Fitting an antibody to a MarR family regulator

The surface this antibody covers is mostly helical, with neighbouring strands and loops, and it mixes hydrophobic side chains with a histidine and several charged residues. It belongs to a DNA-binding MarR family transcriptional regulator from Actinomycetota. Every structure and every effect on binding described here is a computer prediction, not a measurement.

Target sequence: MEAVADTLELLRRASLVVASIEDALAGTDLTVDRWRALACIESSPGCSMSDVIDALVIPSTSATRIVDFLVEIGAIFRTVSPRDRRRTTLRLSSHGQALLRDVEPTIVGAIGVKPQSVSPL

Starting antibody Fv: VH: QVQLKESGPGLVAPSQSLSITCTVSGLPLSEIFLNWVRQPPGKGLEWLGMIGLRGYATYNSTLKSRLSISKDNSKSQIFLKMNSLQTIDDARYYCVRTDFEEGYLDYWGQGTLVTVSA VL: QAVVTQESALTTSPGETVTLTCRSSTGAIRDSHLVNWVQEKPDHLFTGLIGATSNRVPGVPARFSGSLIGDKAALTITGAQTEDEAIYFCALLRLLSWVFGGGTKLTVL

A model of the two together, with the target as the first chain:
């Protein structure tokens, strides 16, 4: 069935991209999901844990481990929401932003995609 | 007022291990990030590693196999261990705070001199 | 691995403006490198001056400023004082690791 074959090829290509990015991040403190979490938080400062879970499409326990690690190394800050003291919000530190900039050329090279430099806005 | 004070053995024989302690006062160790930096005599500074809030350490990649950084938050101390010392490891060893909000290496200890004598 | 290069020595006079520079072998220095400037005075007394290119550490005199100039980072002392005679190091952040320059010995005569 062509629809099943197309889906299997998509999954195969996605797996190859993930493997390439994991290779490119070797020797750093980042996995693909740690990098994805940093990128998500950069694009949505003050986002919640549930925003990270939704954006990455991962279990809540995985998101907790990722965020805890990024706080541990000082790449992100966790703050208590003013509206709900049981909720936390997430922001990049200066070092988290630096880490993203450092790995960005490596990520772009690993996936072979042209950078979106034509629209910095 | 944050104060950092290093203490170490002074003299170490070649091929032996170095152990240095940094004692922190003025802030809870669980809330700050600390680095180890060394300065060989008459030379510049070399970053050795950093320890995170709960004890995860990152290291200078060229020295990683010989280094171990750990902490005890209840004693307000961080520790540097370096194995297989040689005379190239002669240096003054410093602990240094990183402020991740503003991006500075702001508080420096006085350093402790380590000499590896043959 | 990056090599960070600074002038080995500079001489200035009290009241003059002097600029120290910091260059990376791997390319242009950017704000993402979180350039730090650190002062060493006798005997082995280190103080942070500037972080994140231009953020002055609290208590550091306003005559110290940090910037990027072309591909380099710069520390400018506007109206140098005799007490500014010291060795100045820059540091760059790369992959959460710091790389220090060799230091510039500033003499104020």
């Amino acid at each position: 069935m062509e629809a099943v074959a197309d889906t299997l090829e998509l999954l195969r290509r996605a797996s190859l991209v993930v493997a390439s990015i994991e290779d490119a991040l070797a020797g750093t403190d980042l996995t693909v999901d740690r990098w994805r979490a940093l990128a998500c938080i950069e694009s949505s400062p003050g986002c919640s844990m549930s925003d990270v879970i939704d954006a990455l499409v991962i279990p809540s326990t995985s998101a907790t481990r990722i965020v805890d690690f990024l706080v541990e190394i000082g790449a992100i800050f966790r703050t208590v929401s003013p509206r709900d003291r049981r909720r936390t919000t997430l922001r990049l530190s200066s070092h988290g932003q630096a880490l993203l900039r450092d790995v960005e050329p490596t990520i772009v090279g690993a996936i072979g995609v042209k950078p979106q430099s034509v629209s910095p806005l | 007022q944050v104060q950092l004070k290093e203490s170490g053995p002074g003299l170490v024989a070649p091929s032996q291990s170095l152990s240095i302690t940094c004692t922190v006062s003025g802030l809870p160790l669980s809330e700050i990030f600390l680095n180890w930096v060394r300065q060989p005599p008459g030379k510049g500074l070399e970053w050795l590693g950093m320890i995170g809030l709960r004890g995860y350490a990152t290291y200078n990649s060229t020295l990683k196999s010989r280094l171990s950084i750990s902490k005890d938050n209840s004693k307000s101390q961080i520790f540097l261990k370096m194995n297989s010392l040689q005379t190239i490891d002669d240096a003054r060893y410093y602990c240094v705070r990183t402020d991740f909000e503003e991006g500075y290496l702001d508080y420096w200890g006085q350093g402790t001199l380590v000499t590896v004598s043959a | 691995q990056a090599v960070v290069t600074q002038e080995s020595a500079l001489t200035t006079s009290p009241g003059e403006t002097v600029t120290l520079t910091c260059r990376s072998s791997t390319g242009a220095i950017r704000d993402s490198h979180l350039v730090n400037w650190v002062q060493e005075k006798p005997d082995h007394l280190f103080t942070g001056l500037i972080g994140a290119t231009s953020n002055r550490v609290p208590g550091v005199p306003a005559r110290f400023s940090g910037s990027l100039i072309g591909d380099k980072a710069a520390l400018t002392i506007t109206g140098a004082q005799t007490e500014d005679e010291a060795i100045y190091f820059c540091a760059l952040l790369r992959l959460l690791s710091w790389v220090f320059g060799g230091g510039t010995k500033l003499t104020v005569l």

HC and LC mark the antibody's heavy and light chains, each numbered sequentially. At the start, CDR-H2 lies against target Glu72 and Ile73, CDR-H3 meets target Phe77, Ser94 and His95, and the light chain follows the target helix from Ser94 to Asp102. Each step edits the incumbent, the best design so far.

What does HC p.Thr98Val do in CDR-H3?

Result: Predicted affinity is lower, and the starting design stays. The threonine rests against target His95, while valine, similar in size but without a hydroxyl, finds no lasting contact. LC Leu34 also loses target His95, and LC Leu96 loses target Ile73. New packing on target Asp29 apparently fails to compensate.

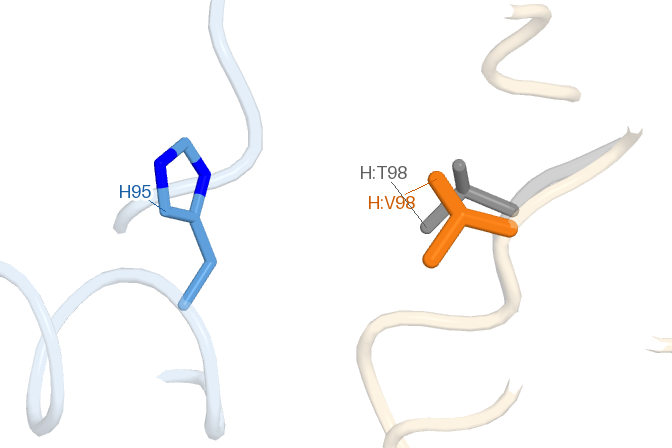
HC p.Thr98Val beside target His95, with the old side chain gray, the new one orange and the target blue. The close-ups each come from a single predicted structure, whose polar contacts are dashed; some don't hold up in repeat predictions, and the text doesn't count them.

How does LC p.Leu95Lys fare in CDR-L3?

Result: Computed binding goes down sharply, so the edit is dropped. The leucine lies against target Asp102 and hydrogen-bonds to it through the backbone. Lysine might seem a natural partner for that acid, but the variant cannot be placed reliably on the target, leaving the cause uncertain.

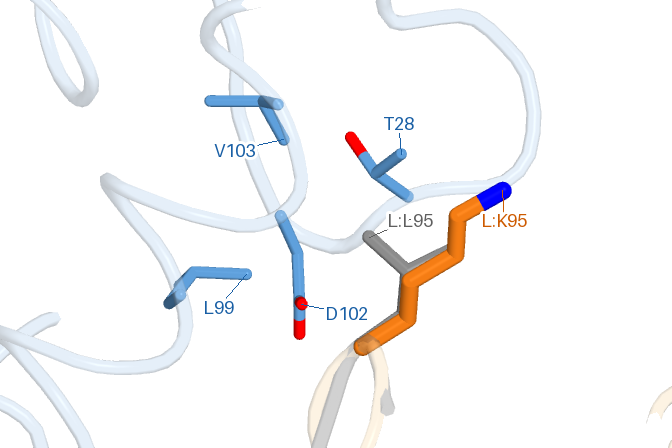
LC p.Leu95Lys laid onto the earlier pose, near target Thr28, Leu99, Asp102 and Val103.

What happens with HC p.Phe100Gln in CDR-H3?

Result: Predicted affinity is higher, making this the incumbent. Glutamine gives up the ring's contact with target Gly74 but keeps the packing on Phe77 and His95 and the backbone bonding to Ser94. It adds a hydrogen bond to target His95, which a phenylalanine side chain cannot make and which probably explains the gain.

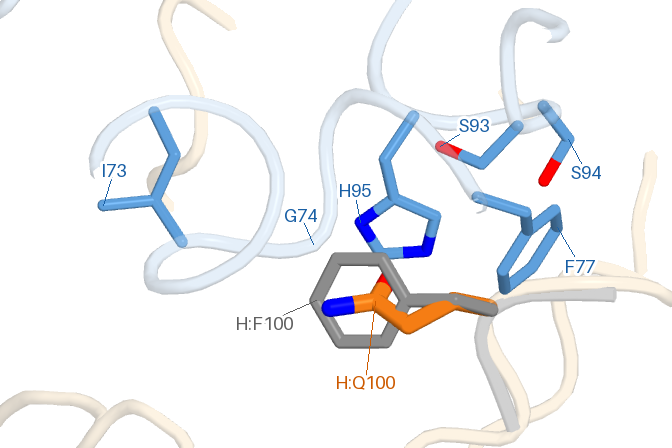
HC p.Phe100Gln among target Gly74, Phe77, Ser94 and His95.

Where does LC p.Ser32Gln in CDR-L1 lead?

Result: Computed binding is about level, and the incumbent stands. Both serine and the longer glutamine lean on target Arg101. The salt bridge from LC Arg94 to target Asp102 disappears without evident cost.

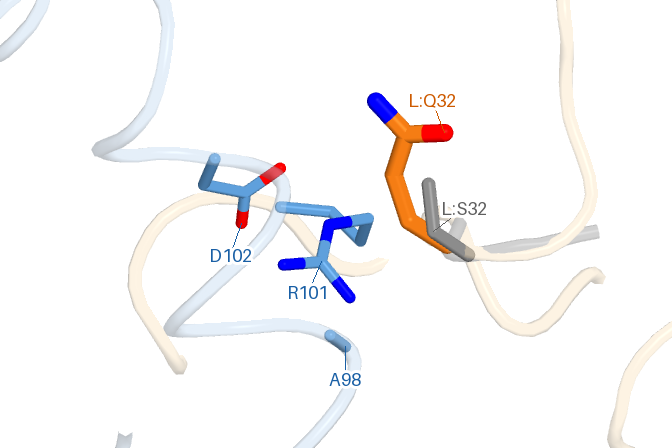
LC p.Ser32Gln near target Ala98, Arg101 and Asp102.

What follows from HC p.Gly52Glu in CDR-H2?

Result: Predicted affinity is much lower, so glycine stays. It only grazes target Glu72, whereas glutamate presses on target Gly74 in a shifted pose. HC Leu53 and Arg54 lose their backbone hydrogen bonds to target Glu72, HC Phe33 leaves target Ile73, and HC Arg54 ends up near the like charge of target Arg78. There seems to be too little room for a long, acidic side chain.

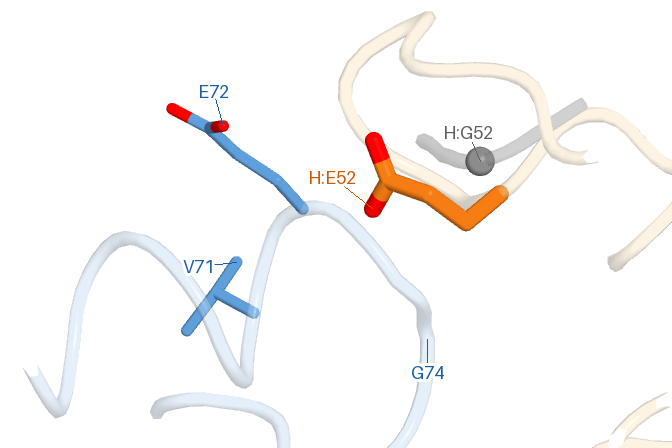
HC p.Gly52Glu near target Val71, Glu72 and Gly74, with the old binder laid onto the new pose.

What is the effect of LC p.Arg94Lys in CDR-L3?

Result: Predicted affinity hardly moves, and the edit is set aside. Arginine forms a salt bridge with target Asp102, while lysine keeps the charge but scarcely reaches the acid. Again, this bridge appears to contribute little.

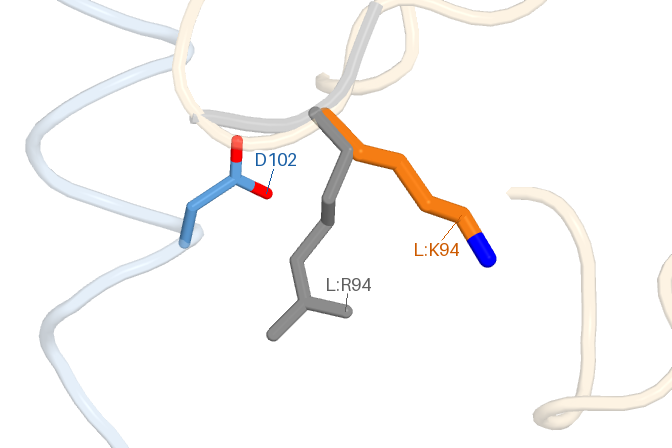
LC p.Arg94Lys beside target Asp102.

What about editing CDR-H3 and CDR-L3 together, with HC p.Glu101Trp / HC p.Gly103Thr / LC p.Arg94Lys / LC p.Leu96Asn?

Result: Computed binding goes down steeply, and none is kept. In the incumbent, HC Glu101 contacts target Phe77 and pairs with Arg91, HC Gly103 skims target Ser94 and His95, and LC Leu96 sits on target His95 and Leu99. The variant has no trustworthy pose. Losing the acid or the hydrophobic leucine could matter, but only the lysine has been tried alone, with little effect.

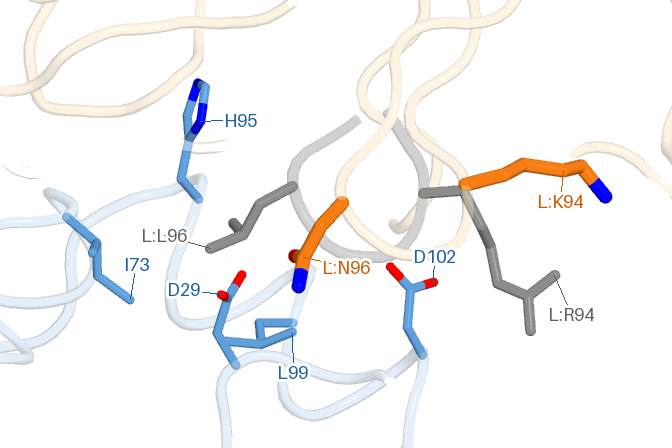
LC p.Leu96Asn / LC p.Arg94Lys laid onto the earlier pose, near target Ile73, His95, Leu99 and Asp102.

How does HC p.Thr58Ile play out in CDR-H2?

Result: Computed binding goes up, and isoleucine joins HC Gln100 in the incumbent. Threonine only brushes target Asp29, while the larger isoleucine packs against it. Elsewhere, HC Arg54 gains a salt bridge to target Glu72, and HC Glu101 and Gly103 gain backbone hydrogen bonds to target Ser94. A closer local fit may settle both heavy-chain loops, although LC Leu96 loses target His95.

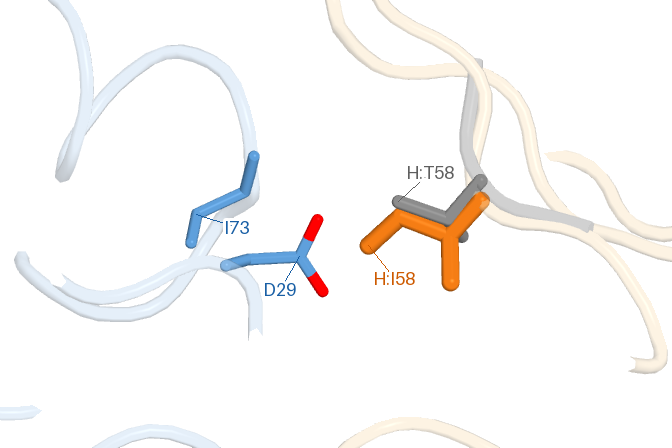
HC p.Thr58Ile beside target Asp29 and Ile73.

What does HC p.Ile58Tyr do at the same position?

Result: Predicted affinity is lower, so isoleucine remains. Despite its size, tyrosine makes only glancing contact with target Asp29 and Ile73. HC Gln100 and Gly103 lose backbone hydrogen bonds to target Ser94, and HC Glu101 loses its bridge to target Arg91. Shape seems to count for more than bulk here.

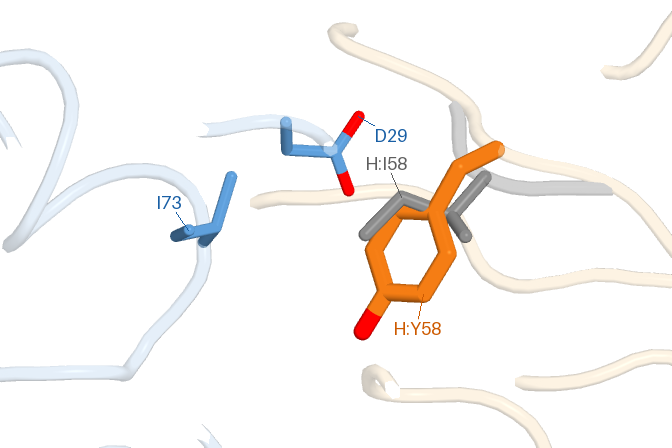
HC p.Ile58Tyr beside target Asp29 and Ile73.

How does HC p.Gly52Glu fare with HC Ile58 in place?

Result: Once more, computed binding goes far down and the edit is discarded. Glycine sits at the edge of target Glu72, and this time the glutamate variant yields no dependable pose. Crowding or repulsion between the acids could be responsible.

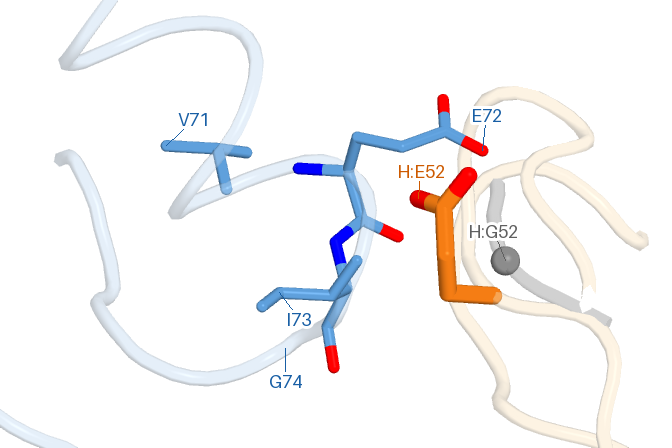
HC p.Gly52Glu laid onto the earlier pose, near target Val71, Glu72, Ile73 and Gly74.

What comes of reversing a CDR-H3 charge with HC p.Glu102Lys?

Result: Predicted affinity is essentially unchanged, and the incumbent holds. Either side chain makes only faint contact with target Ser94, which may be why charge matters so little. The salt bridge between HC Arg54 and target Glu72 is lost, suggesting that it too is dispensable.

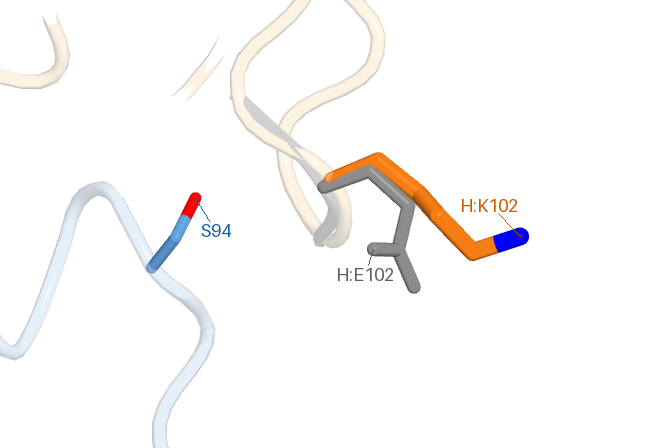
HC p.Glu102Lys beside target Ser94.

What happens with LC p.Leu96Lys in CDR-L3?

Result: This step gives much lower predicted affinity, and leucine stays. Lysine forms a salt bridge with target Asp29 but abandons the leucine's hydrophobic contact with target Leu99. CDR-H3 also loses some backbone bonding to target Ser94 and its bridge to Arg91. The new charge pair looks like a poor exchange for these contacts.

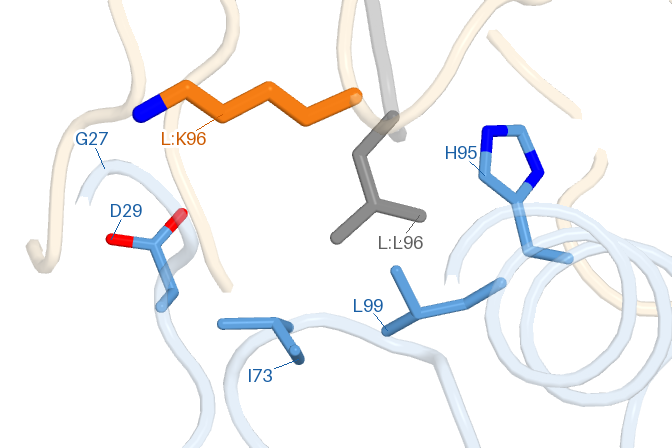
LC p.Leu96Lys among target Asp29, Ile73, His95 and Leu99.

Where does HC p.Glu101Asp / LC p.Arg30Thr / LC p.Arg94Lys / LC p.Ser97Arg lead?

Result: Predicted affinity is higher, and all four enter the incumbent. In CDR-H3, the shorter Asp101 preserves the contacts with target Phe77, Arg91 and Ser94. LC position 30, in CDR-L1, has no stable contact before or after. In CDR-L3, Lys94 touches target Asp102 without the former salt bridge, while Arg97 pairs with target Asp29, which serine did not engage.

LC Leu96 also regains target Ile73 and His95, though HC Gly103 loses its bond to target Ser94. Reaching Asp29 while keeping the leucine is a plausible benefit, but no single edit can take the credit.

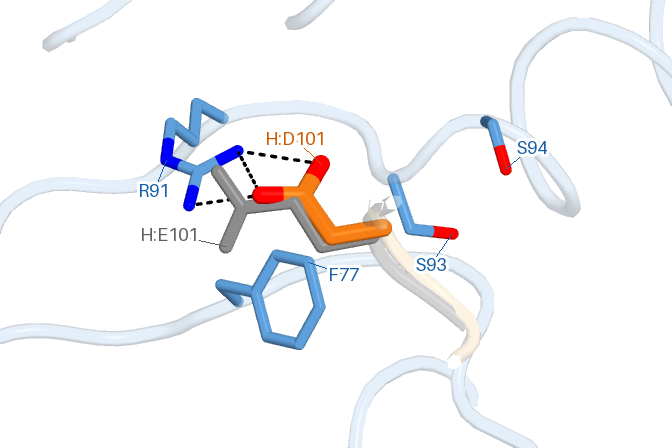
HC p.Glu101Asp among target Phe77, Arg91, Ser93 and Ser94.

What is the effect of HC p.Leu53Lys / LC p.Leu34Phe / LC p.Lys94Phe / LC p.Leu95Phe?

Result: Computed binding goes down heavily, and the set is rejected. HC Lys53 loses the leucine's packing on target Val71, LC Phe34 loses target His95, and LC Phe94 hardly meets target Asp102. Hydrogen bonds from HC Tyr56 to target Asp29 and from HC Asp101 to target Ser94 also vanish. LC Phe95 adds contact with target Thr28 and Val103, but together the rings and the new charge may disturb the fit.

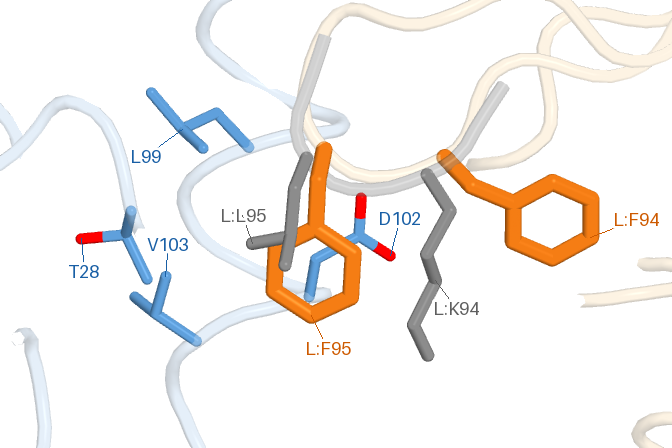
LC p.Leu95Phe / LC p.Lys94Phe near target Thr28, Leu99, Asp102 and Val103.

What follows from HC p.Phe33Val / HC p.Tyr56Arg / LC p.Leu34Met / LC p.Leu96Ala?

Result: Predicted affinity is far lower, leaving the incumbent in place. Before the edits, HC Phe33 in CDR-H1 covers target Ile73 and Gly74, and HC Tyr56 lies across target Phe69, Glu72 and Ile73. Both LC leucines touch target His95. Removing so much hydrophobic packing probably hurts, but with no credible pose the effects cannot be traced.

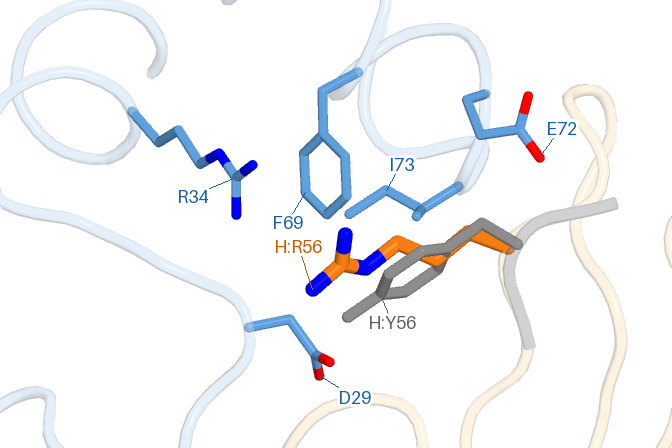
HC p.Tyr56Arg laid onto the earlier pose, near target Asp29, Arg34, Phe69, Glu72 and Ile73.

How does HC p.Gln100Glu / HC p.Glu102Lys / LC p.Asp31Glu / LC p.Lys94Arg play out?

Result: Computed binding stays roughly the same, so the edits are not adopted. HC Glu100 keeps hydrogen bonds to target Ser94 and His95 while giving up glutamine's contacts with Ile73 and Gly74. HC position 102 still only skims the target, LC position 31 stays disengaged, and LC Arg94 rests on target Asp102 as lysine did.

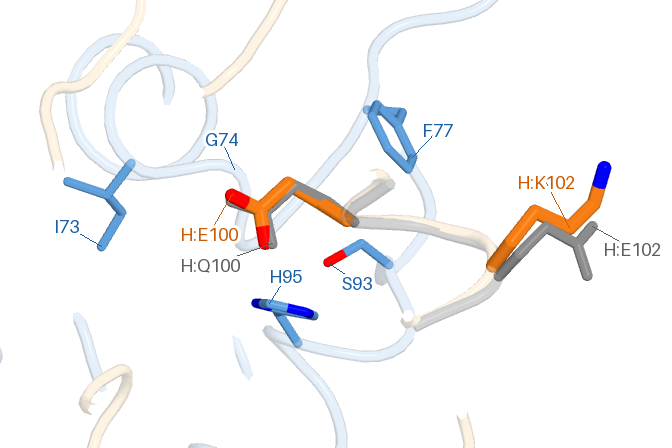
HC p.Gln100Glu / HC p.Glu102Lys near target Ile73, Gly74, Phe77 and His95.

The best design overall carries HC p.Thr58Ile / HC p.Phe100Gln / HC p.Glu101Asp / LC p.Arg30Thr / LC p.Arg94Lys / LC p.Ser97Arg. Its predicted affinity is far higher than the starting design's, and its interface is modelled with confidence.

Final sequence: VH: QVQLKESGPGLVAPSQSLSITCTVSGLPLSEIFLNWVRQPPGKGLEWLGMIGLRGYAIYNSTLKSRLSISKDNSKSQIFLKMNSLQTIDDARYYCVRTDQDEGYLDYWGQGTLVTVSA VL: QAVVTQESALTTSPGETVTLTCRSSTGAITDSHLVNWVQEKPDHLFTGLIGATSNRVPGVPARFSGSLIGDKAALTITGAQTEDEAIYFCALLKLLRWVFGGGTKLTVL

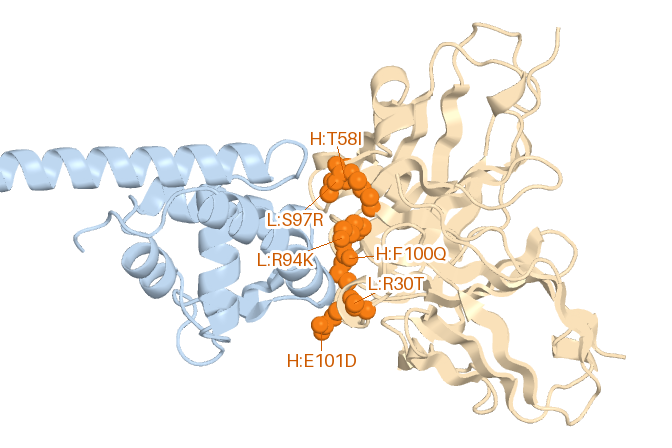
The final complex, with the target pale blue, the binder pale orange and side chains that differ from the start as orange spheres.

What does this target want from a binder? The predictions favor hydrophobic cover over target Ile73, His95 and Leu99, supplied by HC Phe33 and Tyr56 and LC Leu34 and Leu96, although only Leu96 was tested alone. Around target His95 they also favor polar side chains: threonine over valine at HC 98, and glutamine over phenylalanine at HC 100. CDR-H2 does best with glycine at 52, isoleucine at 58 and its backbone bonded to target Glu72, while CDR-H3 holds target Ser94 in a similar way.

The favored design also places an acid at HC 101 against target Arg91 and arginine at LC 97 against target Asp29, though neither contribution is isolated. Arginine and lysine serve about equally at LC 94, and HC 102 accepts either charge. The predictions argue against glutamate at HC 52, tyrosine at HC 58, and trading LC Leu95 or Leu96 for lysine, even with a target acid close by.